# Reading a nanobody interface with a carrier domain

The starting design is a nanobody that uses all three CDR loops to contact a carrier domain-containing protein from Nocardioidaceae, possibly one domain of a longer chain. The structures are models, and every statement about binding rests on computation rather than experiment.

Target: MTIDTTEATLDRVGEAITDVIGPDHSAGTLTADTLLFGSLPELDSLALVELITVLEDRFGFEMDEDDINAEVFESVGSLAEYVGAQLG

Starting nanobody: EVQLQASGGGLVQAGGSLRLSCAASRSIKWVISRGWYRQAPGKQRELVASIRILGRTNYPDSVKGRFAISRDNAENTVYLQMNSLKPEDTAVYYCNTETIIGEEFWGQGTQVTVSS

The two are predicted to dock like this:
Amino acid sequence: MTIDTTEATLDRVGEAITDVIGPDHSAGTLTADTLLFGSLPELDSLALVELITVLEDRFGFEMDEDDINAEVFESVGSLAEYVGAQLG
Amino acid sequence: EVQLQASGGGLVQAGGSLRLSCAASRSIKWVISRGWYRQAPGKQRELVASIRILGRTNYPDSVKGRFAISRDNAENTVYLQMNSLKPEDTAVYYCNTETIIGEEFWGQGTQVTVSS
Repeated sequence: MTIDTTEATLDRVGEAITDVIGPDHSAGTLTADTLLFGSLPELDSLALVELITVLEDRFGFEMDEDDINAEVFESVGSLAEYVGAQLG
Repeated sequence: EVQLQASGGGLVQAGGSLRLSCAASRSIKWVISRGWYRQAPGKQRELVASIRILGRTNYPDSVKGRFAISRDNAENTVYLQMNSLKPEDTAVYYCNTETIIGEEFWGQGTQVTVSS
């Protein structure tokens, strides 16, 4: 177990987002506070589905459609927290 | 302003089929669900089909096995294939789109009339 898996998870989720929407996205450097719906216009419905698929593949879980909601997808941080909870 | 245009309704005999279409006037961001509802005179509006962002569909027992929802995200269009139609299916059919931030969009409806 590494010392801080939450920060590593945050970085990996940020990488997944960047891989889906491209490195030239509008938000600049992604942080835990970056709002997915307010700061990432490139994250449309198709990109959202692609992001979910990428997260499931990279982290090895299957997302419940009921968890696809405003709370989980509020920010990079909230999404990373959700993903981390799926790993434990 | 986004507008949903429902079409494909009409008069059909019992046992027949119809395919409804609902096209959005432009792409809607953050869509988590698209669906079809119907309302007969004097009755409450009811869900007849929905499809969620990952493809999960839901149907009430009254139409399960007879109706099929599908979508074409590239064309911003959702469809309802209605088979084995019954007079009880007569209603105005409305399409609906919901976003993850709670926005709802409704079409104006298309009349389906099933004669016996």

With each chain numbered sequentially rather than by an antibody scheme, CDR1 lies against the target's Phe37, Pro41 and Ser45. CDR2 meets a hydrophobic patch (target Leu48, Val49, Ile52 and Ile68) and neighbouring Glu65, while CDR3 rests on target Phe37, Ile68, Asn69 and Phe73. Each mutant edits the nanobody and is compared with the baseline, the best design so far.

## CDR2 and its neighbours

Arg56 packs against target Glu65. What does Arg56→Lys do?

Prediction: The edit is predicted to be neutral. Lysine keeps the charge but hardly reaches Glu65, suggesting that this packing contributes little.

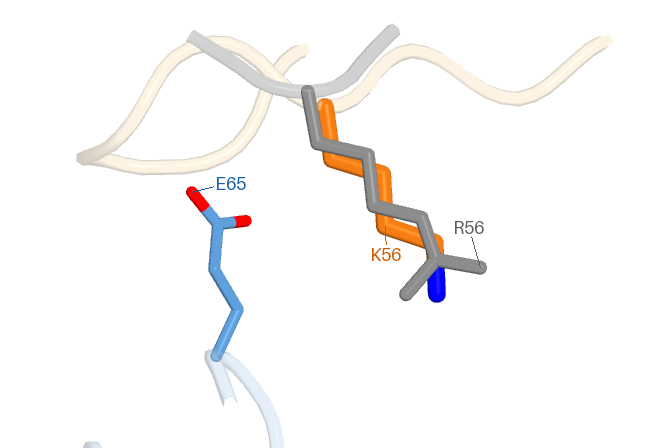
Arg56→Lys near target Glu65, with the old side chain gray, the new one orange and target residues blue. Dashes in these pictures mark polar contacts in a single prediction; the text counts only contacts that most of the models share.

Arg52 forms a salt bridge with target Glu65 and hydrogen-bonds to its backbone. How does Arg52→Gly fare?

Prediction: Binding is expected to stay about the same. Both bonds go, while the nanobody's Ile100 gains a backbone hydrogen bond to target Ala70, which may compensate.

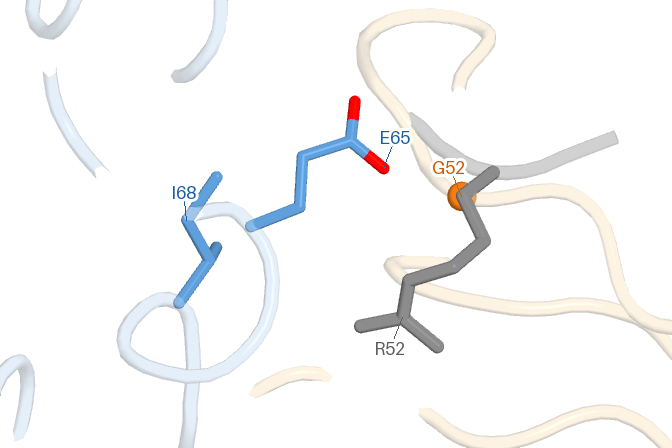
Arg52→Gly with target Glu65 and Ile68.

Ile53 sits against target Leu48, Val49 and Ile68. What follows from Ile53→Phe?

Prediction: This mutant is expected to be a weaker binder, and it cannot be placed reliably on the target. A rigid ring may be too bulky for the patch, though it is hydrophobic.

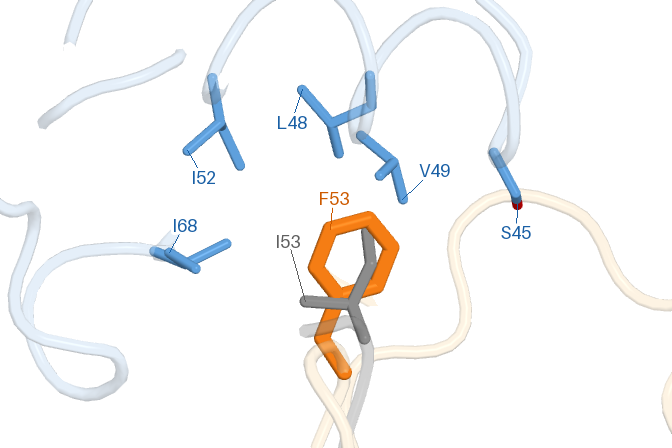
Ile53→Phe with target Ser45, Leu48, Val49, Ile52 and Ile68.

Gly55 only grazes target Glu65. Does Gly55→Asp matter?

Prediction: The edit is predicted to be tolerated. Aspartate also makes little contact, so its charge probably stays clear of the acidic target surface.

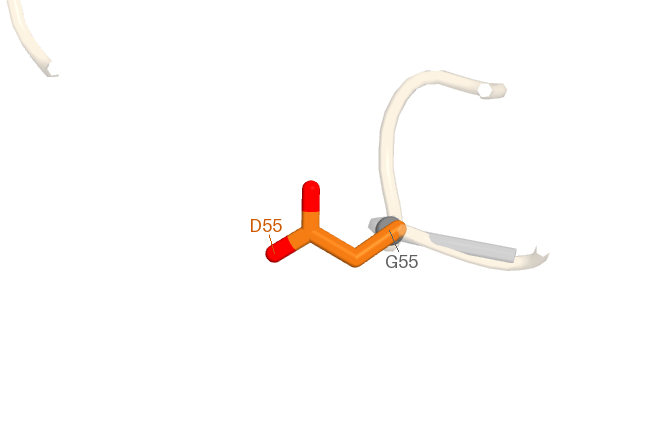
Gly55→Asp, with no target residue close enough to draw.

Arg52 still holds its two bonds to target Glu65. What about Arg52→Tyr?

Prediction: The mutant performs like the baseline in silico. Tyrosine scarcely meets Glu65, and the nanobody's Ile32 now packs on target Ile68. Arginine's bonds again appear dispensable.

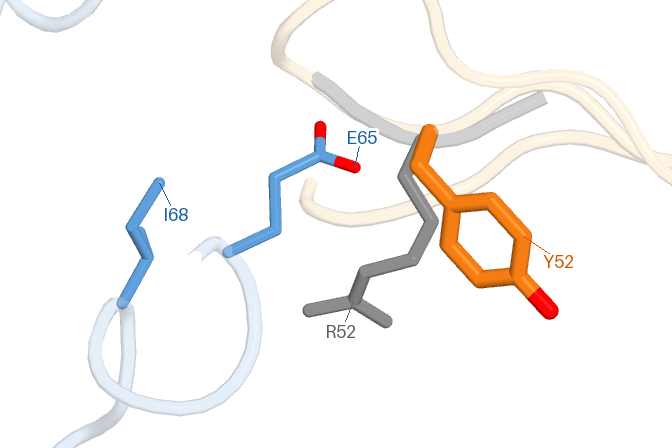
Arg52→Tyr with target Glu65 and Ile68.

Val31 makes a backbone hydrogen bond to target Ser45, and Ile53 lies on the hydrophobic patch. How does Val31→Ala/Ile53→Leu compare?

Prediction: The pair outperforms in silico and becomes the baseline. Ala31 only brushes Ser45, while Leu53 keeps isoleucine's three partners. Leucine's branching may fit better, or alanine may ease crowding, but neither edit is tested alone.

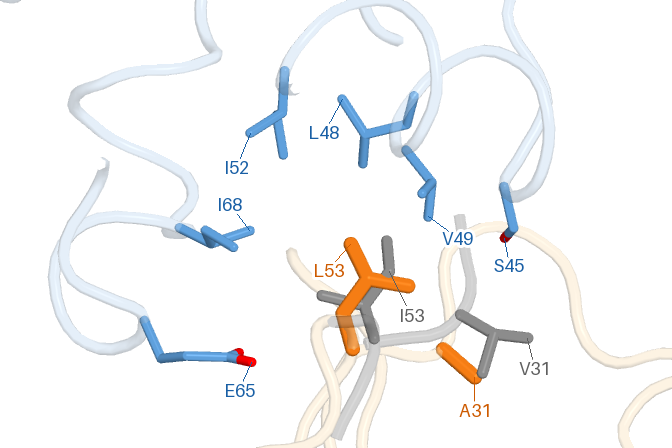
Val31→Ala/Ile53→Leu with target Ser45, Leu48, Val49 and Ile68.

In this baseline, Gly55 makes a backbone hydrogen bond to target Glu65. What does Gly55→Ser change?

Prediction: The edit is predicted to be neutral. That bond disappears, along with the salt bridge from nanobody Arg52 to Glu65, so neither seems essential.

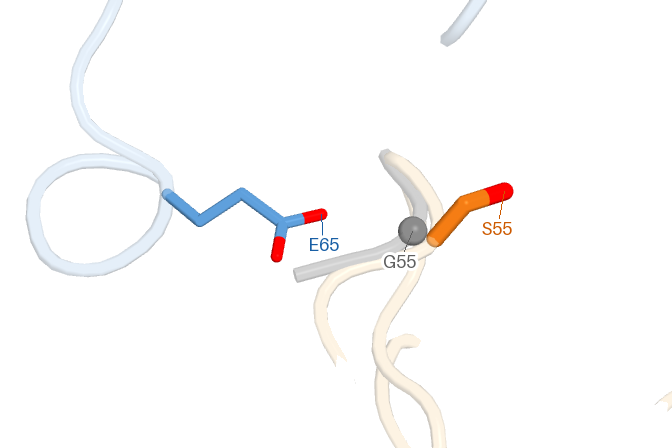
Gly55→Ser beside target Glu65.

## CDR3 and CDR2 around the hydrophobic surface

Ile100 packs on target Phe37, Asn69 and Phe73. How does Ile100→His fare?

Prediction: Little change in binding is expected. Histidine packs on target Phe37 and Ala70 and forms a backbone hydrogen bond with the latter, while nanobody Lys29 bonds to Phe37's backbone. The gains plausibly balance the lost packing.

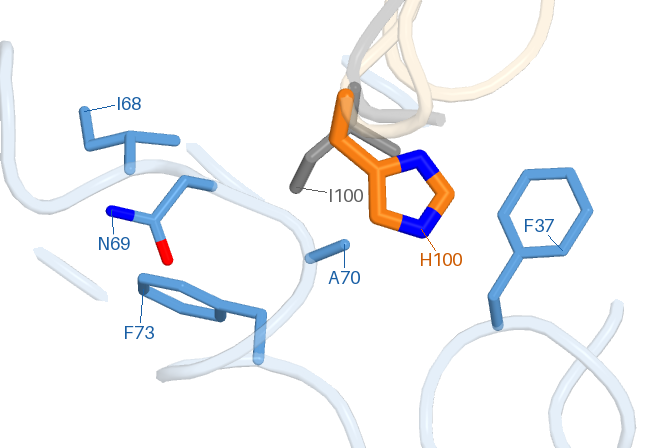
Ile100→His with target Phe37, Asn69, Ala70 and Phe73.

Arg56 now forms salt bridges with target Asp64 and Asp66, besides packing on Glu65. What does Arg56→Lys do here?

Prediction: It is predicted to be tolerated. Lysine keeps only the packing, and nanobody Arg52 switches its salt bridge from Glu65 to Asp66. These charge pairs look interchangeable.

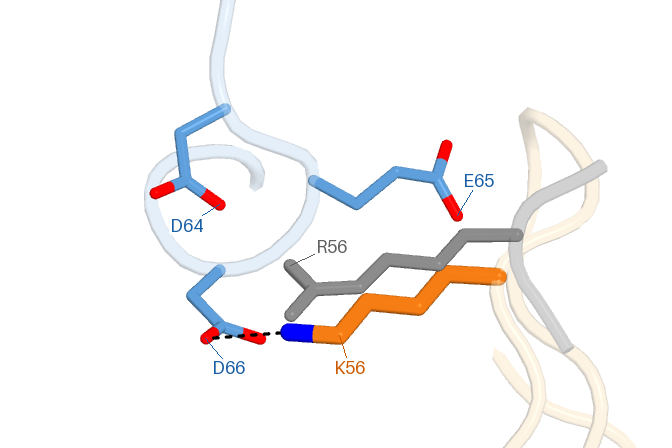
Arg56→Lys with target Asp64, Glu65 and Asp66.

Leu54 packs on target Val49, Ile52, Glu65 and Ile68 and bonds to Glu65 through its backbone, while Ile100 covers target Phe37, Asn69 and Phe73. What follows from Leu54→Ile/Ile100→Thr?

Prediction: The mutant is expected to be a much weaker binder, with no dependable binding pose. Branching nearer the backbone could spoil the fit at 54, and threonine offers less hydrophobic surface at 100. Either or both may be responsible.

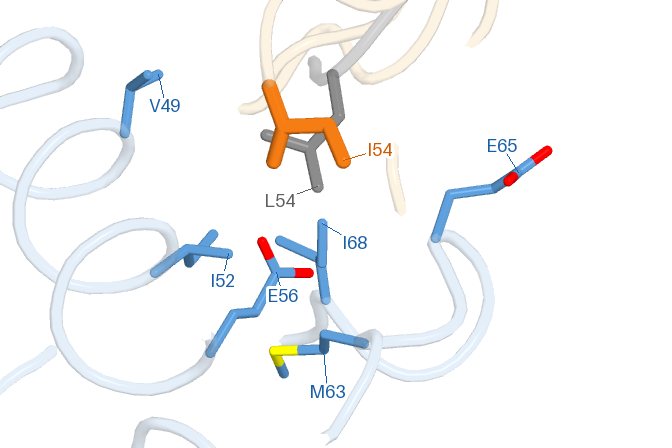
Leu54→Ile with target Val49, Ile52, Met63, Glu65 and Ile68.

Ile101 rests on target Phe37. What is the effect of Ile101→Ser?

Prediction: The mutant matches the baseline in silico. Serine makes no lasting contact, which suggests that isoleucine adds little here.

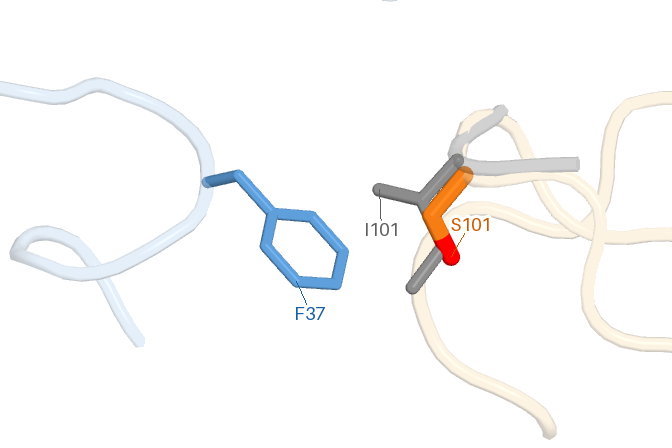
Ile101→Ser near target Phe37.

Leu53 packs on target Leu48, Val49 and Ile68, and Gly55's backbone bonds to target Glu65. How does Leu53→Phe/Gly55→Met compare?

Prediction: The pair is predicted to be severely damaging, and the model finds no convincing placement. Phenylalanine at 53 also underperformed alone, making crowding there a likely factor, although methionine may contribute.

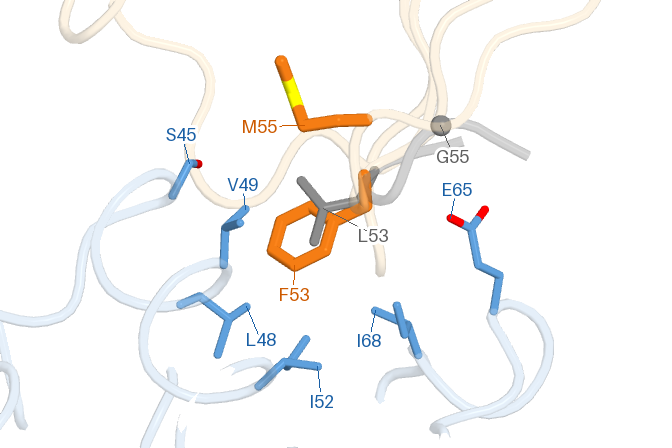
Leu53→Phe/Gly55→Met with target Leu48, Val49, Glu65 and Ile68.

## CDR1 and the target's Phe37–Ser45 stretch

Lys29 bonds to the backbone of target Pro41 and packs on Asp44, while Ala31 just grazes target Ser45. What does Lys29→Trp/Ala31→Gln do?

Prediction: Together the edits are predicted to be neutral. Tryptophan spreads over target Phe37, Pro41, Leu43 and Asp44, and glutamine stays marginal. Losing the Pro41 bond and nanobody Arg52's salt bridge to target Glu65 may offset the wider packing.

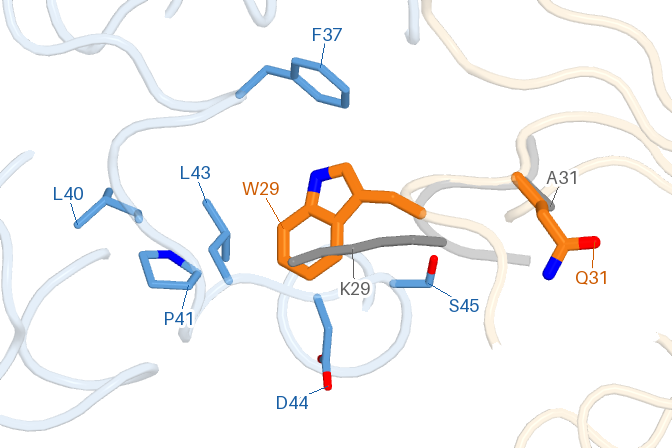
Lys29→Trp/Ala31→Gln with target Phe37, Pro41, Leu43, Asp44 and Ser45.

Trp30 packs on target Leu36, Phe37, Leu43 and Leu48, bonds to Leu43's backbone and uses its own backbone to bond to Ser45. How does Trp30→Arg fare?

Prediction: This mutant is expected to be a stronger binder and becomes the baseline. Arginine keeps both bonds, adds one to target Leu40's backbone and packs on Phe37, Asp44 and Leu48. Its several hydrogen-bond donors probably suit the loop's carbonyls. Meanwhile, nanobody Arg52 trades target Glu65 for Asp66, Leu53 leaves target Leu48, and Gly55 loses its bond to Glu65.

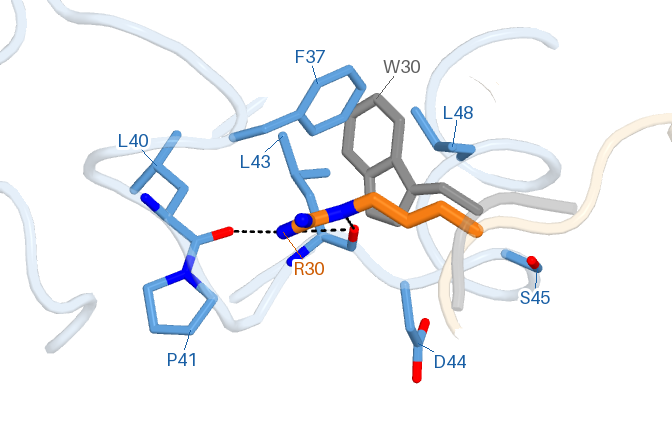
Trp30→Arg with target Phe37, Leu40, Leu43, Asp44, Ser45 and Leu48.

Lys29 hydrogen-bonds to the backbone of target Pro41. What about Lys29→Tyr?

Prediction: The edit is predicted to be beneficial and is carried forward. Tyrosine keeps the bond and packs on target Asp44. Nanobody Arg30 leaves Asp44 and bonds to target Phe37's backbone, while Arg52 loses its salt bridge to target Asp66. Combining a ring with the Pro41 bond, which tryptophan lacked, may be what helps.

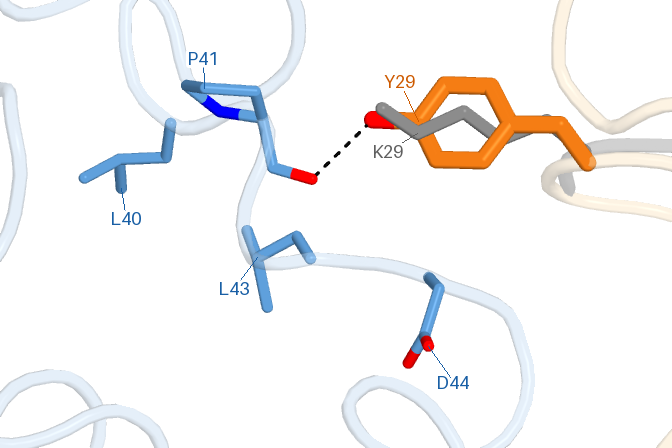
Lys29→Tyr with target Leu40, Pro41, Leu43 and Asp44.

## CDR2 and CDR3 beside target Ile68

Leu53 now packs on target Ser45, Val49 and Ile68, and Ile100 on target Phe37, Ile68, Asn69 and Phe73. What follows from Leu53→Lys/Ile100→His?

Prediction: The mutant underperforms by a wide margin in silico, and its position on the target is uncertain. Histidine alone was tolerated on an earlier baseline, so the likelier cause is lysine's charge on the hydrophobic patch.

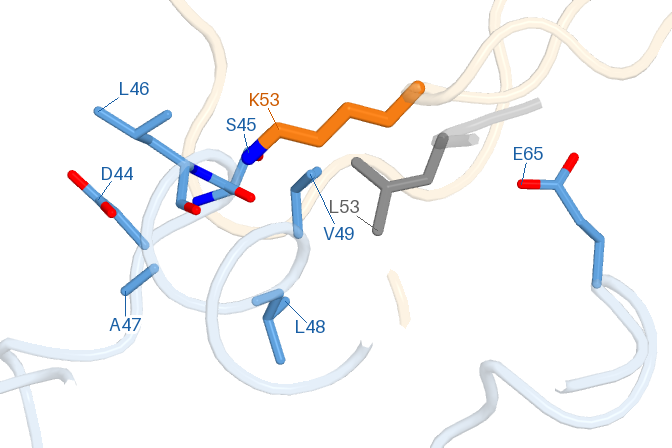
Leu53→Lys laid onto the earlier design's pose, with target Ser45, Leu48, Val49 and Glu65.

Arg52 packs on target Glu65 and bonds to its backbone, while Ile101 now hardly reaches target Phe37. How does Arg52→Gly/Ile101→Phe compare?

Prediction: The pair is predicted to be advantageous and becomes the baseline. Gly52 makes little contact, Phe101 packs on target Phe37 and Ala70, and nanobody Gly55 regains its backbone bond to Glu65. Since Arg52→Gly was neutral earlier, the aromatic packing is a plausible explanation, but Phe101 is never tested alone.

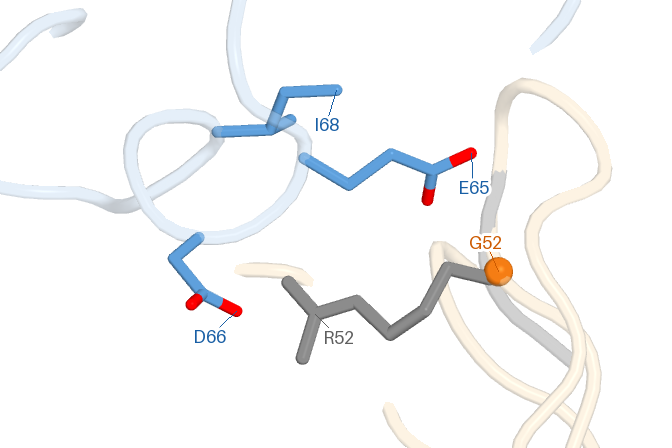
Arg52→Gly with target Glu65, Asp66 and Ile68.

Arg56 forms salt bridges with target Asp64 and Asp66, packs on Glu65 and bonds to it through the backbone. What does Arg56→Lys do in this setting?

Prediction: No clear change is expected, so arginine stays. Lysine keeps the Glu65 contacts and loses both salt bridges, which may be too exposed to water to add much.

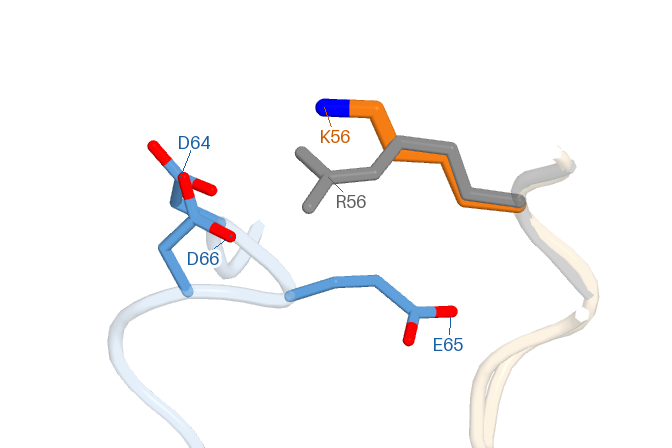
Arg56→Lys beside target Asp64, Glu65 and Asp66.

## What the target wants

The best design carries Lys29→Tyr/Trp30→Arg/Val31→Ala/Arg52→Gly/Ile53→Leu/Ile101→Phe. It has a confidently modelled interface and is expected to be a much stronger binder than the start.

Final nanobody: EVQLQASGGGLVQAGGSLRLSCAASRSIYRAISRGWYRQAPGKQRELVASIGLLGRTNYPDSVKGRFAISRDNAENTVYLQMNSLKPEDTAVYYCNTETIFGEEFWGQGTQVTVSS

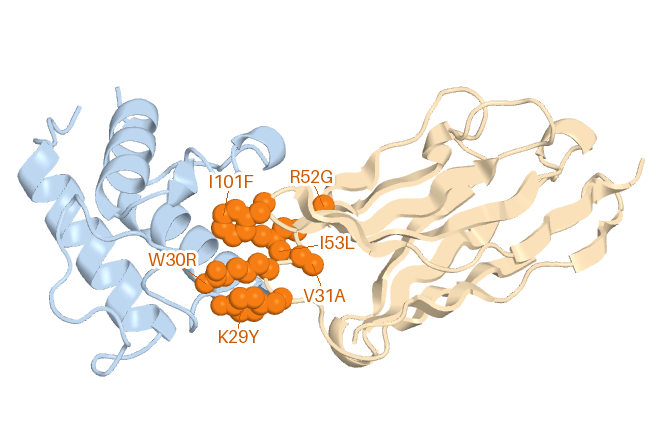
The final complex, with the target pale blue, the nanobody pale orange and side chains that differ from the start as orange spheres.

In CDR1, the predictions favor side chains that hydrogen-bond to the target's loop backbone: Tyr29 to Pro41, and Arg30 to Phe37, Leu40 and Leu43. The backbone of nanobody residues 30 and 31 holds target Ser45.

In CDR2, they favor aliphatic side chains, with Leu53 and Leu54 together covering target Val49, Ile52 and Ile68, backed by main-chain bonds to Glu65. In CDR3, they favor packing on target Phe37, supplied by Ile100 and Phe101, though histidine at 100 and serine at 101 are each tolerated.

Nanobody positions 52, 55 and 56 accept the single edits tried, and salt bridges to target Asp64, Glu65 and Asp66 appear optional. The predictions argue against phenylalanine at 53, probably against lysine there too, and against combining Leu54→Ile with Ile100→Thr.